Designing a minibinder against HU-beta

The starting design is a helical minibinder of 76 residues, set against the bacterial DNA-binding protein HU-beta.

Starting design: GNHDEDSDEEVQAIIRLLIQLQALLLRKLKDAGFSLEELAATFANFIASLRKAFGDKFTAENQREFDEKFERVVNQ

Target: MNKTDLAQSLAKKFELPVSKSNEVINHILELMTKALVKNDTIQLVGFGSFSVKKRKPREGRNPRSGEIIKIPARKAIGFSVGKALKDAINKK

This is the structural model for those sequences.
């Protein structure tokens, strides 16, 4: 499933033009981004959560190019899989 | 595997959906001014979370797909 599939599914379910459905998806992502920039947590019950984490400086690696990237003491976003999603995957 | 393919296919669909959503979020974070270093750290966190949640069901192919999406985010 890709972004286009999401937009088409949303458009069909809510009887929207596909372009409007893309706008909805983009707006949700923008709201999530604004929240994370403000160090807020995004809780999506049944799915998971996004949170802001601060990290000490370290080295990372671009996985495709192999380039070493210095990671300063700045924020990063973490994701945690929700219980319902984890249970579904583990066949509980 | 060829045993319970329906269950494995549903798990893979969920993992690929998470990869797609997280890649879209990474792009929005880049547009909001996250540095390459912040994006790389976030990407590493996302990978670690998927591996912790899904174990061996998070495959090398899943890793490759997410790597390619991340490269597009940082290069485009």
């Amino acid at each position: 499933m890709n972004k286009t599939d999401l937009a088409q599914s949303l458009a069909k379910k809510f009887e929207l033009p596909v372009s409007k459905s893309n706008e909805v998806i983009n707006h949700i992502l923008e709201l999530m981004t604004k929240a994370l920039v403000k160090n807020d947590t995004i809780q999506l019950v049944g799915f998971g959560s996004f949170s802001v984490k601060k990290r000490k400086p370290r080295e990372g690696r671009n996985p495709r190019s192999g380039e070493i990237i210095k990671i300063p003491a700045r924020k990063a976003i973490g994701f945690s899989v929700g219980k319902a999603l984890k249970d579904a995957i583990n066949k509980k | 595997g060829n045993h319970d393919e329906d269950s494995d296919e549903e798990v893979q669909a969920i993992i690929r959906l998470l990869i797609q959503l997280q890649a879209l979020l990474l792009r929005k974070l880049k547009d909001a001014g996250f540095s390459l270093e912040e994006l790389a750290a976030t990407f590493a966190n996302f990978i670690a979370s998927l591996r912790k949640a899904f174990g061996d069901k998070f495959t090398a192919e899943n890793q490759r797909e997410f790597d390619e999406k991340f490269e597009r985010v940082v290069n485009q």

All structures and binding effects here are computed rather than measured, so experiments might show something different.

The binder meets the target mainly through its first two helices. Along helix 1, V11 and I14 rest on target I89, L17 lies against target L6, and L18 meets target F47 and F79. Further along, binder L24, L25 and K28 cover a patch that includes target L29, M32, T33 and L36. On helix 2, T42 and N45 hydrogen-bond to the backbone of target I77, and binder S49 to that of target F79. Binder F46 lies on the target's strands, and binder F54 reaches target I89. Every mutation below is in the binder and is made on the running best, which at first is the starting design.

1. E37→R with F46→V: predicted binding deteriorates versus the running best. Both positions are on helix 2. Binder E37 has no lasting contact with the target, whereas the ring of F46 lies across target F50, I77, G78 and F79. The mutant cannot be placed reliably on the target, so its new contacts are unknown. Valine is probably too short to cover that nonpolar surface, although the charge reversal at position 37 may also contribute. Neither mutation is kept.

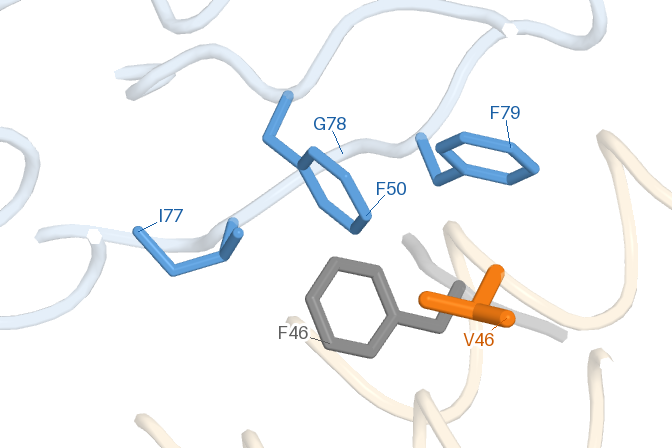
Binder F46→V beside target F50, I77, G78 and F79, with the old side chain in gray, the new one in orange and target residues in blue. Here and below, any dashes link polar atoms that lie close in one sampled model; the description keeps to bonds found in a majority of the models.

2. With E71→D, the binder is predicted to hold the target about as firmly as before. This position is on helix 3, and neither glutamate nor aspartate makes a persistent contact with the target. Shortening a side chain while keeping its charge plausibly matters little outside the interface. The starting design remains the running best.

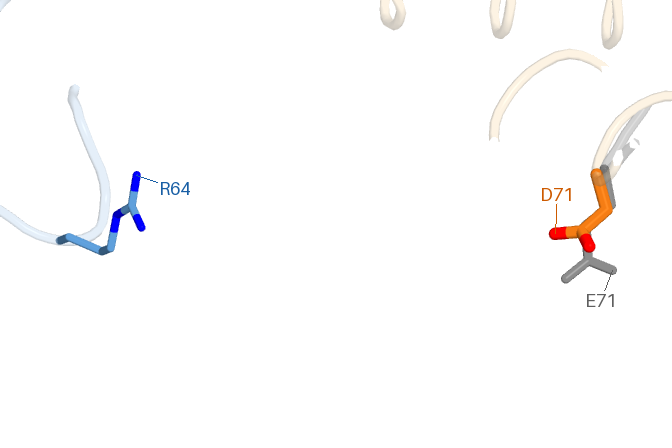
Binder E71→D, shown with target R64.

3. The binder with E71→S should bind about as avidly as the running best. Serine removes the negative charge altogether and, like glutamate, forms no stable contact with the target. Together with the aspartate mutant, this suggests that neither length nor charge matters much here. E71 stays.

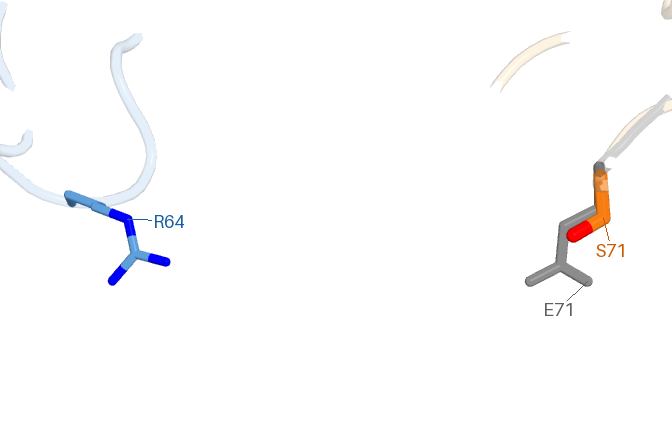
Binder E71→S, shown with target R64.

4. Under T42→I and F46→M, predicted binding to the target is impaired. On helix 2, T42 both leans on target I77 and hydrogen-bonds to its backbone. Isoleucine keeps the branched shape of threonine but lacks its hydroxyl, while methionine replaces the flat ring of binder F46 with a flexible chain. No dependable bound arrangement emerges for the mutant. Either loss could be responsible, and both mutations are dropped.

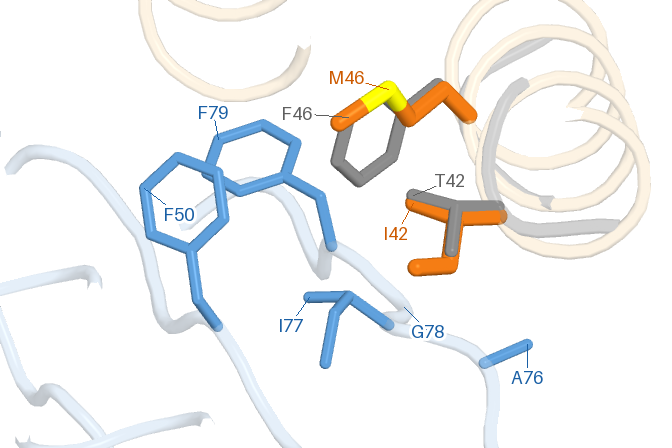
Binder T42→I and F46→M, laid onto the earlier design's pose, with target F50, A76, I77, G78 and F79.

5. Modeling suggests that, upon F46→L, the binder loses affinity for the target. Here position 46 changes alone. Phenylalanine spans target F50, I77, G78 and F79, but with leucine the binder's placement becomes uncertain. Since leucine is also hydrophobic, the likely lesson is that this site needs the breadth and flatness of an aromatic ring as well as a nonpolar surface. F46 is retained.

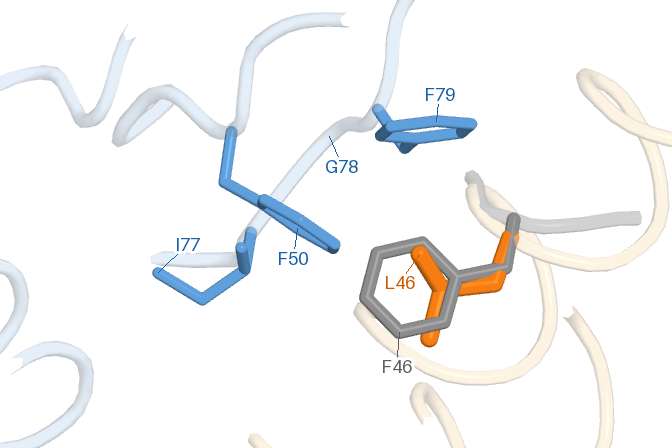
Binder F46→L beside target F50, I77, G78 and F79.

6. In the mutant carrying E38→L and S49→V, the binder's predicted hold on the target is weaker. Near the start of helix 2, E38 grazes target R74, K75 and A76, a positively charged stretch that should suit an acid. Binder S49 hydrogen-bonds to the backbone of target F79. Both replacements are nonpolar, so lost charge attraction and a lost hydroxyl are each possible causes. The mutant gives no trustworthy complex in which to check this, and it is set aside.

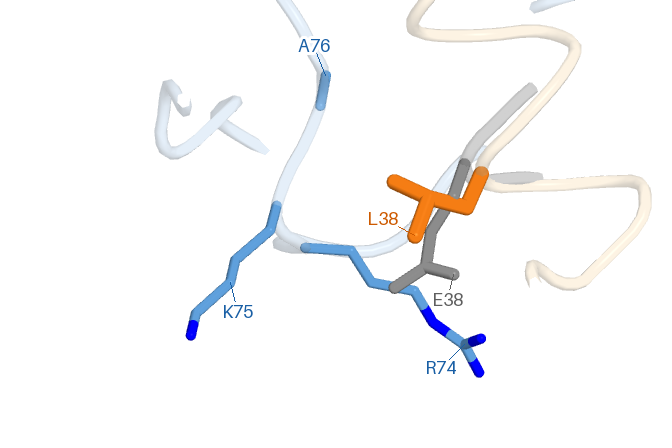
Binder E38→L beside target R74, K75 and A76.

7. S7→R with A41→D: predicted binding improves greatly over the running best. On helix 1, S7 has no regular partner, while the longer arginine just reaches target K91 and K92. On helix 2, A41 only brushes target A76, while aspartate forms a salt bridge with target R74. Elsewhere, binder K28 gains a salt bridge with target E30. Pairing an acid with the target's basic stretch is an appealing explanation, but neither mutation is tested alone, so the credit belongs to the pair. This mutant becomes the running best.

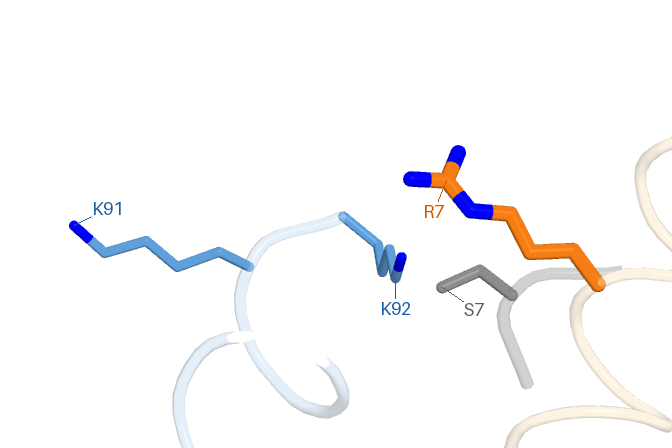
Binder S7→R beside target K91 and K92.

8. With F54→K, the binder is predicted to hold the target far less firmly. In the running best, F54 on helix 2 nestles against target V81 and I89. Lysine keeps the contact with target I89 but loses V81. Its slender chain is probably a poor substitute for the ring, and it brings a charge to a hydrophobic patch, where shedding water is costly. F54 stays.

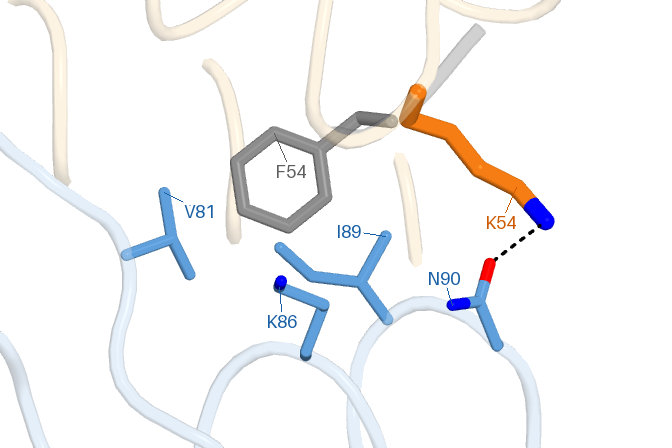
Binder F54→K beside target V81, K86, I89 and N90.

9. The binder with V11→I and F46→V should bind much less avidly than the running best. At position 11 on helix 1, isoleucine rests on target I89 just as valine does. Binder V46, however, only skims target F79 and gives up the ring's contacts with target F50, I77 and G78. Binder Q22 now settles against target F79, and the salt bridge from binder K28 to target E30 disappears. The missing ring is the likelier cause, given the F46→L result, although an effect of V11→I cannot be excluded. Neither is carried forward.

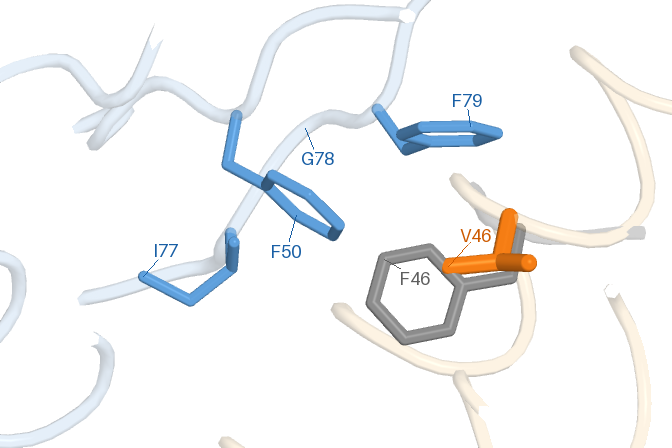
Binder F46→V beside target F50, I77, G78 and F79.

10. Under F54→H, predicted binding is severely impaired. Histidine offers a ring in place of the one that covers target V81 and I89, but it is smaller and more polar, and the mutant finds no convincing position on the target. Lysine and histidine together suggest that this site needs a large, nonpolar side chain. The running best is unchanged.

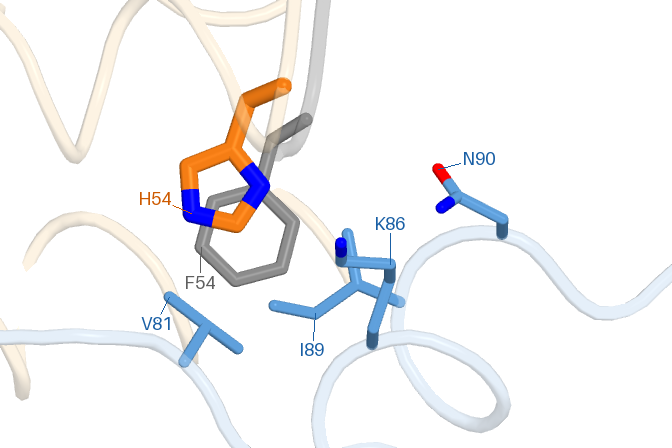
Binder F54→H beside target V81, K86, I89 and N90.

11. Modeling suggests that, upon L24→M and L29→E, the binder loses a great deal of affinity. Both positions are on helix 1. Binder L24 sits against target K3 and L29, while the binder's own L29 lightly contacts target T33, L36 and I77. The mutant complex is too uncertain to yield new contacts. Glutamate would put a charge beside a largely nonpolar surface, and methionine may fit less snugly than leucine, but their effects cannot be separated. Both leucines remain.

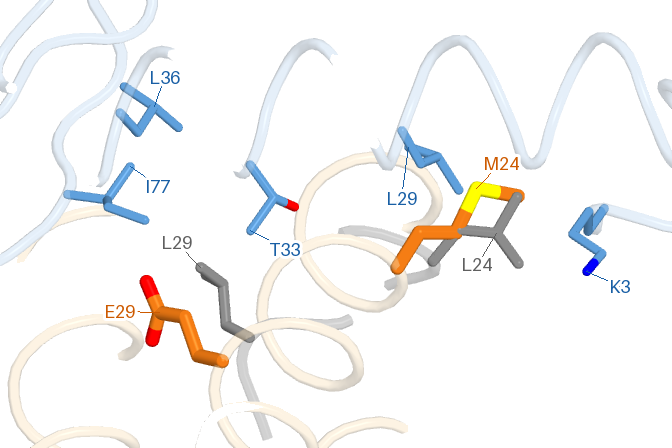
Binder L24→M and L29→E beside target K3, L29, T33, L36 and I77.

12. In the A32→V mutant, the binder's predicted hold on the target is essentially unchanged. Near the end of helix 1, alanine makes glancing contact with target T33 and V37, whereas valine presses more fully on T33. A closer contact evidently need not bring a predicted gain, and the mutation is not adopted.

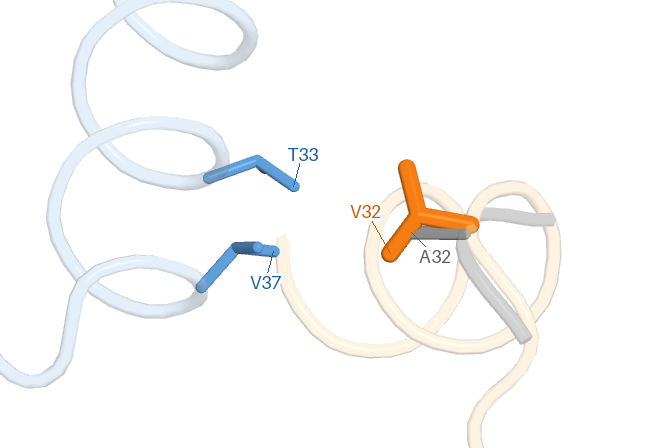
Binder A32→V beside target T33 and V37.

13. Q20→L: predicted binding improves over the running best. On helix 1, glutamine lies against target N2 and K3. Leucine keeps those neighbors and adds target M1 and L6, both hydrophobic. Better burial of nonpolar surface at the target's N-terminus probably explains the gain, which comes even though the salt bridge between binder K28 and target E30 is lost. L20 joins R7 and D41 in the running best.

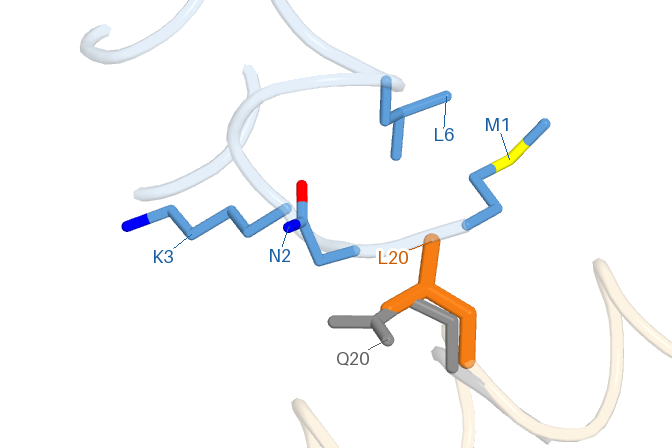
Binder Q20→L beside target M1, N2, K3 and L6.

14. With D4→F and Q22→Y, the binder is expected to hold the target less firmly. Both are on helix 1, where position 4 has no consistent target contact before or after. Binder Q22 sits at the fringe of target F50 and F79, and tyrosine makes fuller contact with both, but binder F54 loses its contact with target V81. The added bulk may shift the neighboring interface, or the loss of aspartate near the start of the helix may affect the binder itself. Neither mutation is kept.

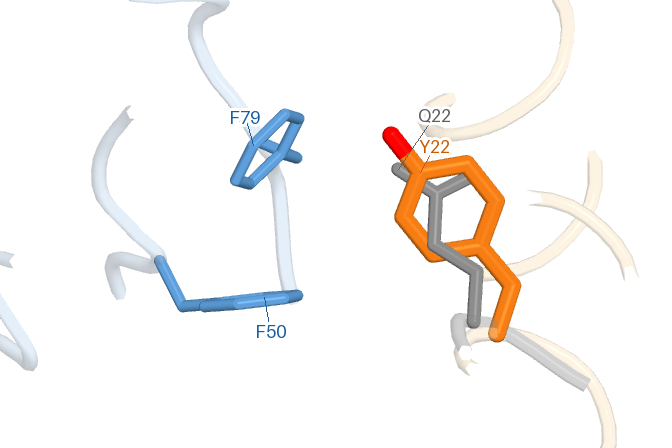
Binder Q22→Y beside target F50 and F79.

15. The binder with A53→S should bind about as avidly as the running best. On helix 2, A53 touches target V81 and K86, and its backbone hydrogen-bonds to target N90. Serine retains only the contact with target V81. This suggests that the other interactions contribute little, or that their loss is offset. The running best stays as it is.

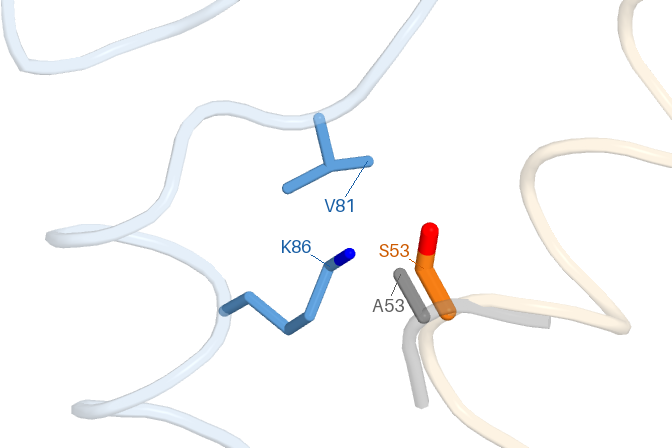
Binder A53→S beside target V81 and K86.

16. Under L18→T and A53→G, predicted binding to the target is improved. On helix 1, L18 contacts target F47, F79 and L85, whereas threonine keeps only F47. Glycine at binder position 53 is left in faint contact with target V81, K86 and N90. Meanwhile, binder L17 gains contact with target M1 and L6, and binder S49 settles onto target F79. The contacts at the mutated sites do not explain the gain. Smaller side chains may let the helices seat differently, but that is an inference, and neither mutation can be credited alone. Both are carried forward.

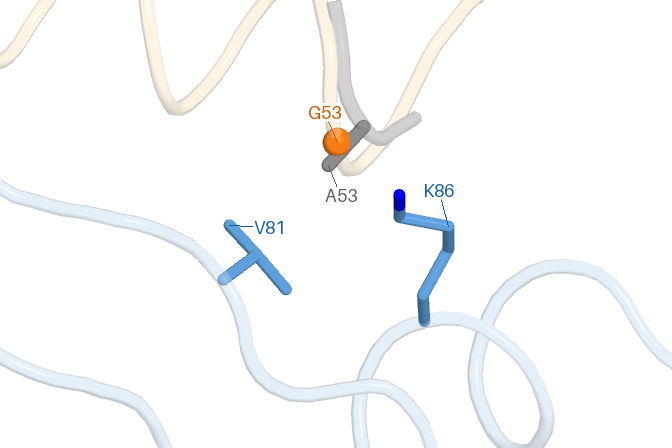
Binder A53→G beside target V81 and K86.

The best design overall is this last mutant, which carries S7→R, L18→T, Q20→L, A41→D and A53→G. It is predicted to bind far better than the starting design, and its interface is modeled with confidence.

Final design: GNHDEDRDEEVQAIIRLTILLQALLLRKLKDAGFSLEELADTFANFIASLRKGFGDKFTAENQREFDEKFERVVNQ

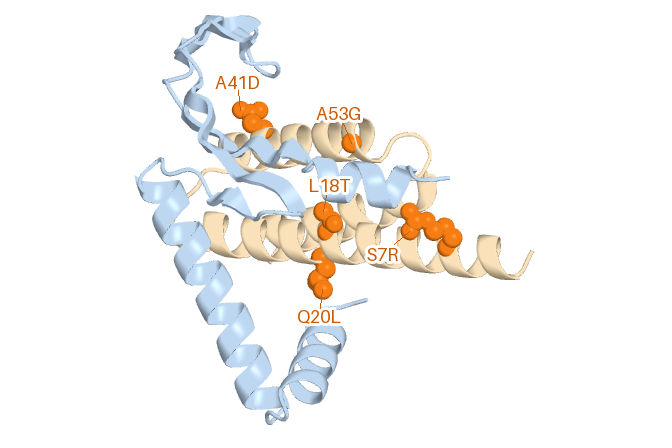
The whole final complex, with the target in pale blue, the binder in pale orange and side chains that differ from the start as orange spheres.

For this target, the predictions favor a hydrophobic interface anchored by phenylalanines on helix 2. In the final design, binder F46 covers target F50, I77 and F79, and binder F54 covers target V81, L85 and I89. Helix 1 extends this surface, with binder V11, I14 and I15 on target I89, and binder L24 and L25 on the patch around target L29, M32 and L36. At binder position 20, leucine is favored over glutamine against the target's N-terminus.

Around this core, the favored design matches polar groups to the target's backbone and charges. Binder T42 and N45 hydrogen-bond to the backbone of target I77, and the acidic binder residues E38 and D41 face the basic stretch at target R74 and K75. Binder R7 hydrogen-bonds to the backbone of target A88. The support for binder R7 and D41 applies to them as a pair, as does the support for the small residues T18 and G53.

The predictions argue against replacing the ring at binder position 46 with a nonaromatic side chain, and against polar or charged residues at 54. Paired mutations also suggest caution about removing the polar groups at 38, 42 and 49, placing a charge at 29 or adding bulk at 22. Modest changes at 32 and 71 bring no clear predicted benefit.